# Designing a minibinder for a K1 capsule-specific polysaccharide lyase domain

The target is the K1 capsule-specific polysaccharide lyase C-terminal domain-containing protein.

Target sequence: MRASKERDYDIAPSGTFVCNGTTAVTVANDEVKLESHILITLNTVGGTVGALPAIKTKTAGTGFTVAGTASDTSTYNYVIL

Starting binder: MSKKEAIKEFLKNAEEVQKSGDVDKMISLLENALKNGLIPPIFTNEVKQLKKDPSPALIKQGNQTITWIKSITKDELS

Predicted structure:
Amino acid sequence: MRASKERDYDIAPSGTFVCNGTTAVTVANDEVKLESHILITLNTVGGTVGALPAIKTKTAGTGFTVAGTASDTSTYNYVIL
Amino acid sequence: MSKKEAIKEFLKNAEEVQKSGDVDKMISLLENALKNGLIPPIFTNEVKQLKKDPSPALIKQGNQTITWIKSITKDELS
């Protein structure tokens, strides 16, 4: 449930992934829920940076997939709210 | 400044920044959001990279981040 960002920031599940251009990358995280908001922000530039990667699928209890823009191999942080 | 006052200030300034496209104001807006706890600290690297290289791509990412902050902070006001 996404009720309030204030309570979730200190204990919110987080991690990183390396973008693979437009090819979807699987990120395993068992805290994912279908109603989760997954926020993505740049950690380290790689390749050609474009728009923030987009969530393609979410699978409750398993993880999510995410795809970026052509040739972007940057590392991104994510947080599940 | 209270959290709700910080949100109201952010929403007002975000509208102006996204309309004008002023990169310096965008950076300040995001830095203030971090300082006021409106976004998680992991957004610090995005702001650092934007300050280092305010390219069209990183400006686009900054706008995407502002849009997200507007969405979550409006929920807190209602």

Every structure and outcome here comes from computation, and none from a measurement of binding.

## Helices 3 and 4

What does Q61Y/T65W do in the binder's helix 4?

Result: It is predicted to destabilize the complex severely. In the starting design, Q61 hydrogen-bonds to target Y76 and the backbone of target G50 while resting against target A51 and L52, and T65 only grazes target L52. The variant has no reliable binding pose. Two large rings may crowd this area, but the starting design remains the working design without either being singled out.

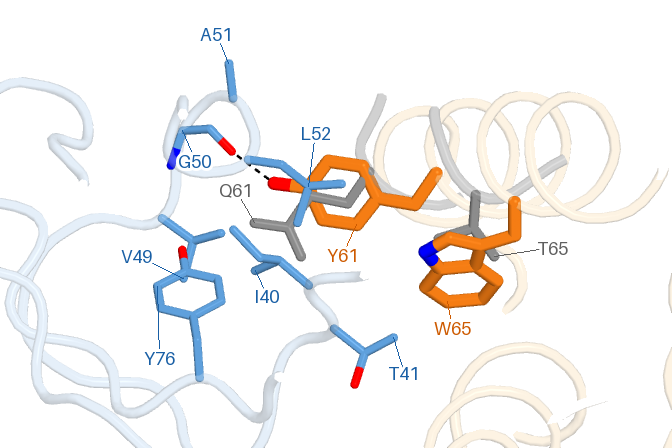
Q61Y/T65W near target I40, G50, L52 and Y76, with old side chains in gray, new ones in orange and target residues in blue. In every panel, a dashed line is a polar contact in that particular model; the text follows the consensus of the predictions, so the two can differ.

How does I42E/E46V fare in helix 3?

Result: The pair is computed to be unfavorable. Binder I42 lies against target T41, N77 and V79, whereas E42 keeps only the latter two and brings a charge beside a hydrophobic valine. V46 cannot form the hydrogen bond that E46 makes to target T41. Either change could be responsible.

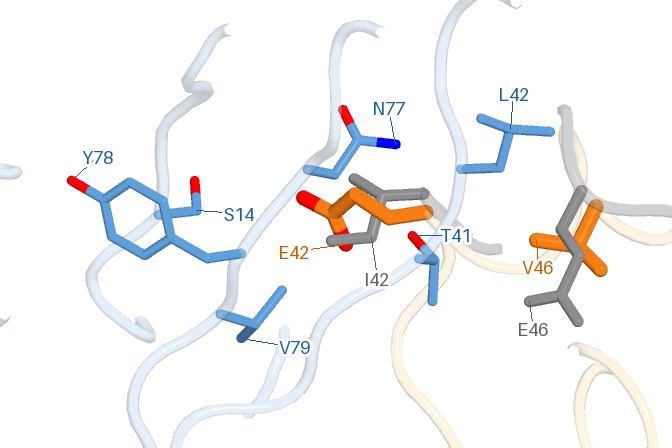
I42E/E46V with target T41, L42, N77 and V79.

What about F43H/E76I, with one substitution in each helix?

Result: This candidate is expected to hurt. Binder H43 keeps the phenylalanine's contacts with target L39 and T41 and even adds a hydrogen bond to T41, while position 76 remains marginal. The contacts do not explain the decline, though a polar ring may suit the target's leucine less well.

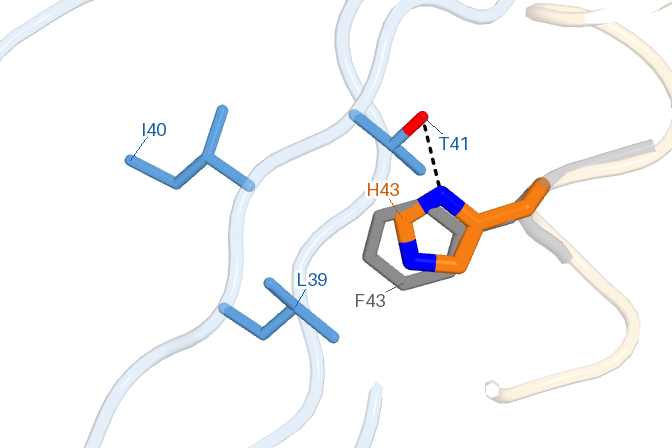
F43H beside target L39, I40 and T41.

What follows from the conservative pair E46D/I72L?

Result: The prediction is deleterious. Binder L72 reaches target R7, H37 and L81, where isoleucine only skims target Y9. However, D46 loses the hydrogen bond to target T41, and binder I42 slips off that residue too. Aspartate has the same charge as glutamate but is probably too short here.

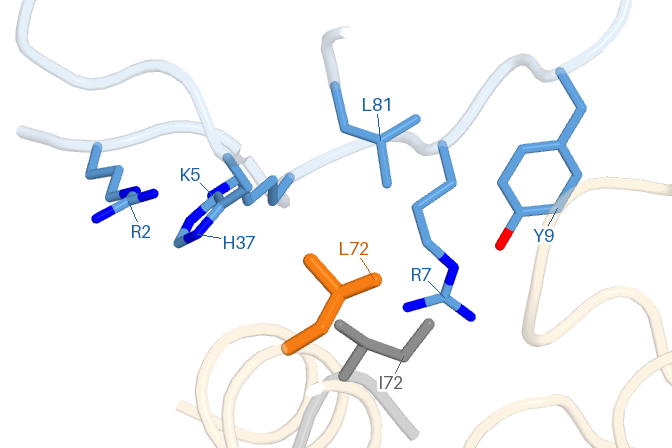
I72L among target R7, Y9, H37 and L81.

How does I42A/E46Q compare with the working design?

Result: It is predicted to be neutral and is not carried forward. Binder A42 gives up packing against target T41 and V79, but stays on target N77 and hydrogen-bonds to it through its backbone. Q46 preserves the hydrogen bond to target T41, lies against T41 and L42, and adds a backbone-to-backbone bond with L42. Gains at one position may offset losses at the other.

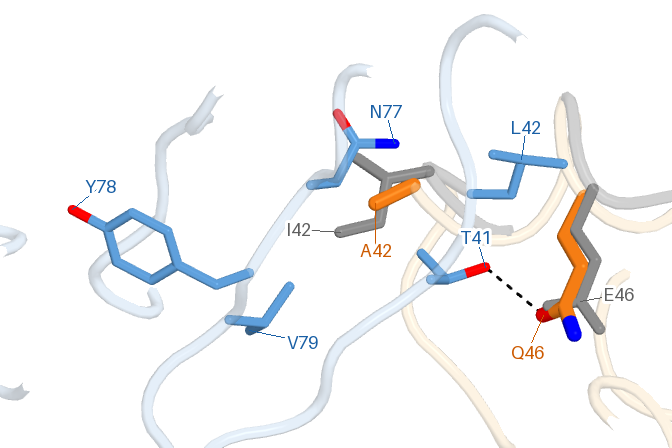
I42A/E46Q with target T41, L42, N77 and V79.

## The loop before helix 3 and the two helices

What happens with P40W/Q61V?

Result: The pair is computed to be highly unfavorable, and no dependable pose emerges. In the working design, the loop residue P40 sits against target Y9. Tryptophan is far bulkier and less constraining than proline, and valine cannot supply the side-chain hydrogen bonds of binder Q61. Either could upset the fit.

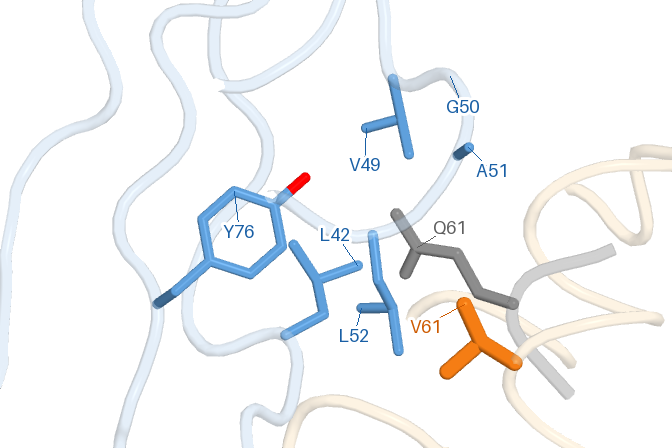
Q61V near target G50, A51, L52 and Y76.

What is the effect of L38W/W68A?

Result: It is expected neither to help nor to hurt, so the working design stands. Binder position 38 bonds to target Y9 through its backbone, which tryptophan does just as leucine does. A68 loses most of the tryptophan's contact with target L39, suggesting that a large ring at 68 is dispensable.

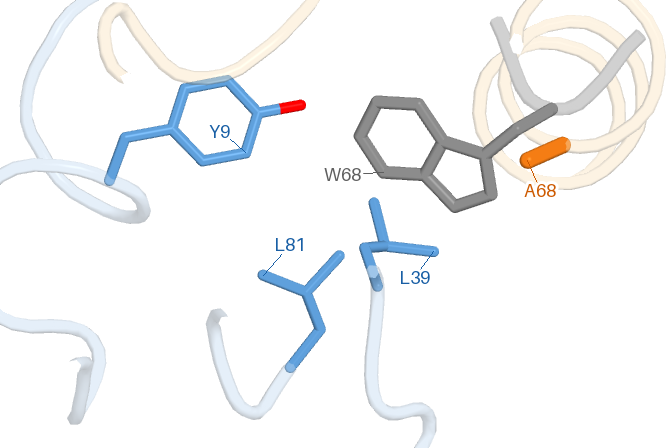
W68A with target Y9, L39 and L81.

How about leucine in both helices, E46L/W68L?

Result: This is predicted to destabilize the complex. Binder L46 only brushes target T41 and L42 and cannot offer the glutamate's hydrogen bond, while L68 makes no lasting target contact. Since the previous candidate tolerates losing W68, position 46 is the likelier cause.

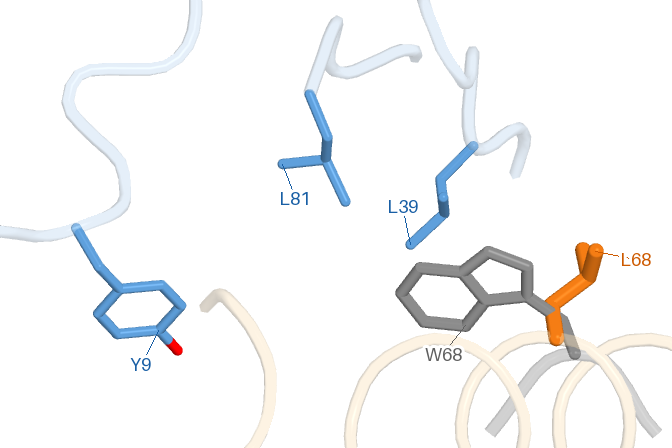
W68L with target Y9, L39 and L81.

What does L38W/L58A do?

Result: It is predicted to be strongly deleterious, leaving no trustworthy pose. L38W is tolerated alongside W68A, so suspicion falls on L58A. Binder L58, in helix 4, has only glancing contact with target L42 and V49. Its bulk may instead support the binder's own fold, which the interface contacts cannot confirm.

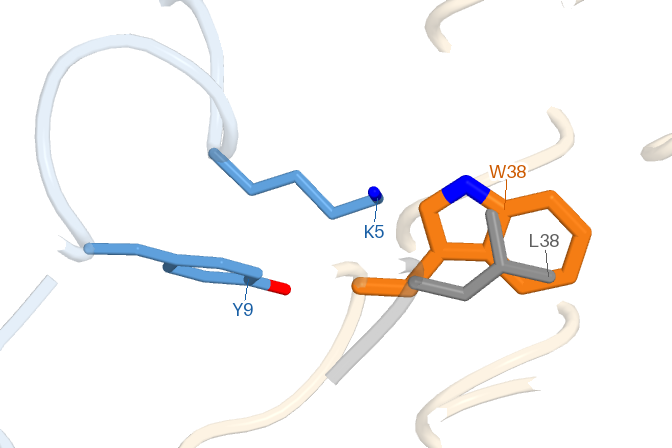
L38W near target K5 and Y9, with the variant laid onto the earlier design's pose.

## The helices against target residues 40 to 52

What comes of E46A/Q61E?

Result: The candidate is expected to hurt badly and cannot be placed on the target with confidence. Binder A46 has no side-chain group to bond with target T41. E61 has nearly the shape of glutamine, but its carboxylate normally cannot donate a hydrogen bond, as a backbone carbonyl such as that of target G50 would require. Both losses may contribute.

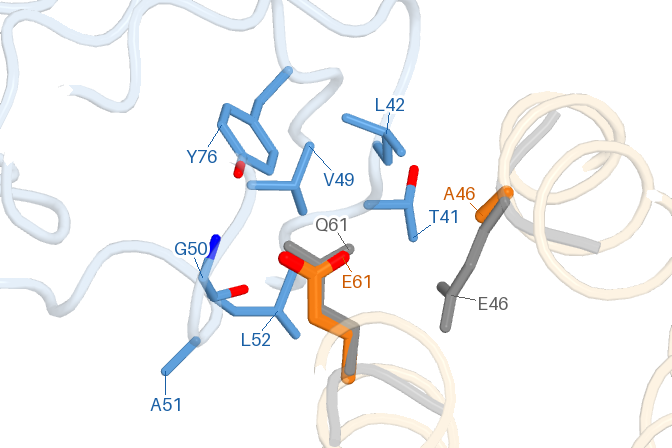
Q61E/E46A with target T41, G50, L52 and Y76.

How do two aromatic substitutions, Q61F/Q64F, fare?

Result: They are computed to be unfavorable. Binder F61 spreads over target L42, V49 through L52, and Y76, but forms neither of the glutamine's hydrogen bonds. F64 stays on target L52 while losing the bond to its backbone and the contact with target A51. Binder I42 and E46 also lose their hold on target T41. Broader packing apparently does not replace the polar contacts.

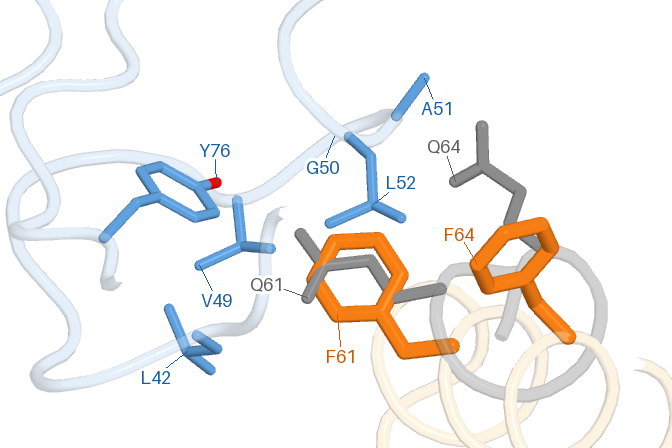
Q61F/Q64F along target V49 through L52, with L42 and Y76.

What about E46I/Q64E?

Result: The pair is predicted to be deleterious. Binder E64 retains the glutamine's contacts, including the hydrogen bond to the backbone of target L52, although binder K60 leaves target A51. I46 hardly reaches target T41 and loses the hydrogen bond there. That echoes the other hydrophobic replacements at 46, but a cost from the new charge at 64 cannot be excluded.

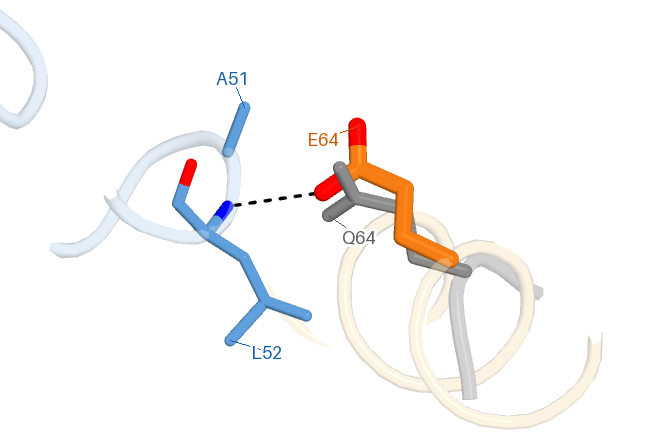
Q64E beside target A51 and L52.

What does E46Q/Q49F do in helix 3?

Result: It is predicted to stabilize the complex and becomes the working design. Binder Q46 keeps the hydrogen bond to target T41 and also packs against it. Where Q49 contacts only target L42, F49 covers target L42, N43, T44 and V45. The ring plausibly buries more of this strand and the adjoining loop, though neither substitution is tested alone.

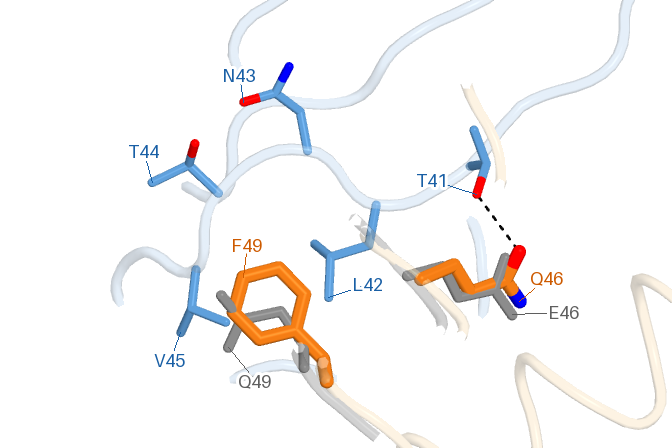
Q49F/E46Q along target T41 through V45.

Starting from that design, how does Q46L/A57Q fare?

Result: The change is computed to be very unfavorable. Binder L46 has no persistent target contact, so both the bond and the packing at target T41 disappear. Binder N45 also loses a hydrogen bond to the backbone of target N43. In helix 4, Q57 meets target V49 and G50 just as alanine does, adding bulk without a new partner.

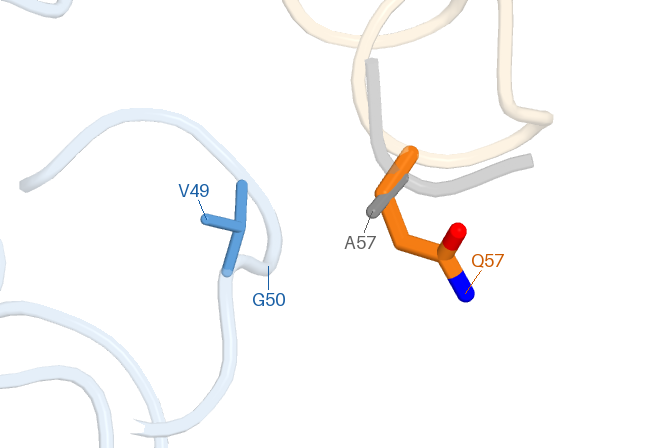
A57Q beside target V49 and G50.

What is the effect of F43V/Q64Y?

Result: It is expected to hurt. Binder V43 is too small to keep much of the phenylalanine's contact with target L39 and T41. Y64 rests on target L52 but loses the backbone hydrogen bond and the contact with target A51. Binder residues 40 to 42 gain packing, while Q46 loses its bond to target T41, so the cause may be spread over several sites.

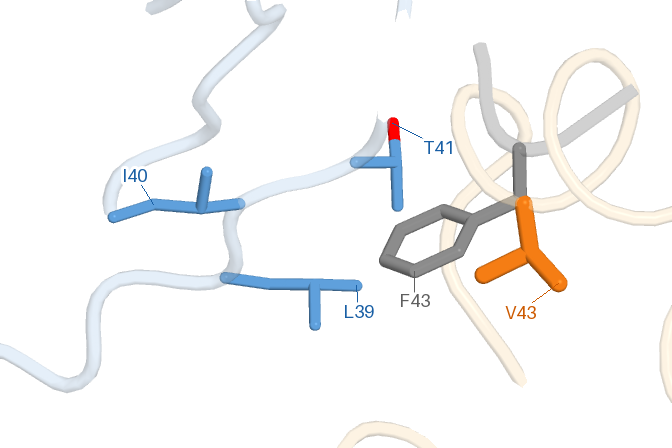
F43V with target L39, I40 and T41.

What happens with T65N/W68K in helix 4?

Result: The pair is predicted to be beneficial and is carried forward. Binder T65 only skims target L52, whereas N65 hydrogen-bonds to the backbone of target I40; an amide is well suited to an exposed strand edge. K68 keeps contact with target L39 but drops those that W68 makes with target I40 and L52 in the previous working design.

The binder's P40 gains target L39 and L81, and its P41 gains target Y9. Meanwhile, Q46 loses its bond and packing at target T41, so that bond is apparently not indispensable.

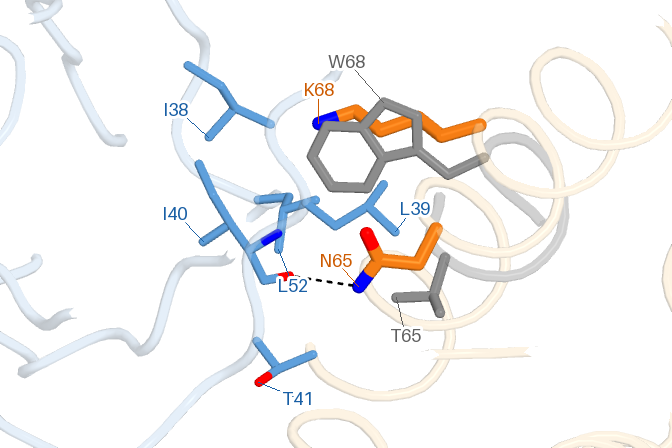
W68K/T65N with target L39, I40, T41 and L52.

## The loop and its neighboring helices

What does I39F/P40T do in the binder's loop?

Result: It is predicted to destabilize the complex greatly. F39 gains packing against target Y9, but T40 only grazes target D10, whereas P40 nestles among target Y9, L39, V79 and L81. Binder L38 loses its backbone bond to target Y9, and binder I42 leaves target N77 and Y78. Proline probably both fills this hydrophobic patch and shapes the loop, although F39 may share the blame.

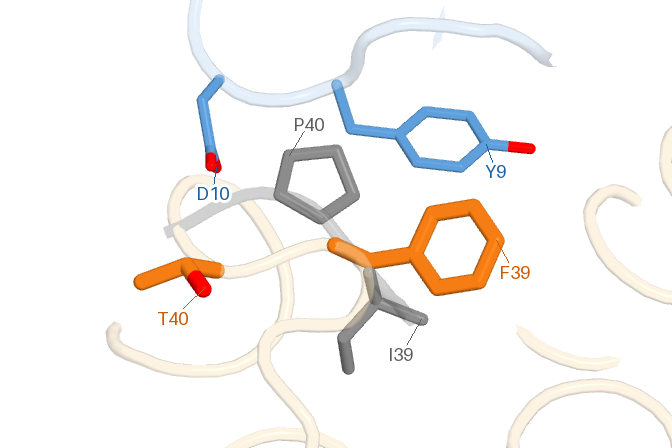
P40T/I39F near target Y9 and D10, with the old binder laid onto the new pose.

How does N45D/T73L fare?

Result: The candidate is computed to be favorable and becomes the working design. In helix 3, N45 makes only light contacts by this stage, whereas D45 hydrogen-bonds to target N77, whose amide is a natural donor for a carboxylate. Binder Q46 regains packing against target T41. Position 73, in helix 4, has no stable target contact before or after. The new bond is the more visible explanation, but an indirect effect of L73 is possible.

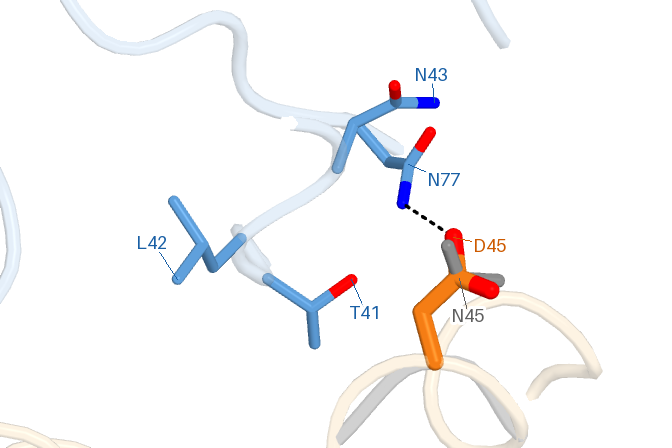
N45D with target T41, L42, N43 and N77.

## The resulting design

The best design overall carries N45D/E46Q/Q49F/T65N/W68K/T73L. It is predicted to be far more favorable than the start, and its interface is modelled with confidence.

Final binder: MSKKEAIKEFLKNAEEVQKSGDVDKMISLLENALKNGLIPPIFTDQVKFLKKDPSPALIKQGNQNITKIKSILKDELS

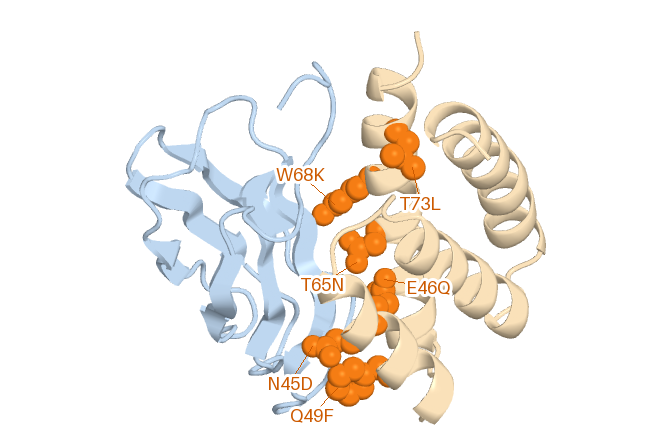
The whole final complex, with the target in pale blue, the binder in pale orange and side chains that differ from the start as orange spheres.

## What this target wants from a binder

The predictions favor hydrophobic cover for the target's strands, combined with well-placed polar groups. Because substitutions come in pairs, individual preferences are inferences.

On the binder, P40, I42 and F43 cover the patch around target Y9, L39, T41, V79 and L81, while the backbone of L38 bonds to target Y9. Proline at 40 and phenylalanine at 43 are favored, and position 42 tolerates alanine when paired with Q46. Further along helix 3, the predictions favor a hydrogen-bond acceptor at 45 for target N77, a long polar side chain at 46 beside target T41, and an aromatic ring at 49 over target L42, N43 and V45.

In helix 4, amides are favored: Q61 for target Y76 and the G50 backbone, Q64 for the target's L52 backbone, and N65 for its I40 backbone. A57 and K60 lie against the target loop from V49 to A51. Position 68 needs no ring, and lysine serves there. In the final model, binder I72 also rests on target H37 and L39, and binder E76 forms a salt bridge with target R7.

The predictions argue against short or hydrophobic residues at binder position 46, replacing P40 or Q61, aromatic rings at 64 or 65, and trimming L58. Extra packing is not enough when it comes at the expense of these features.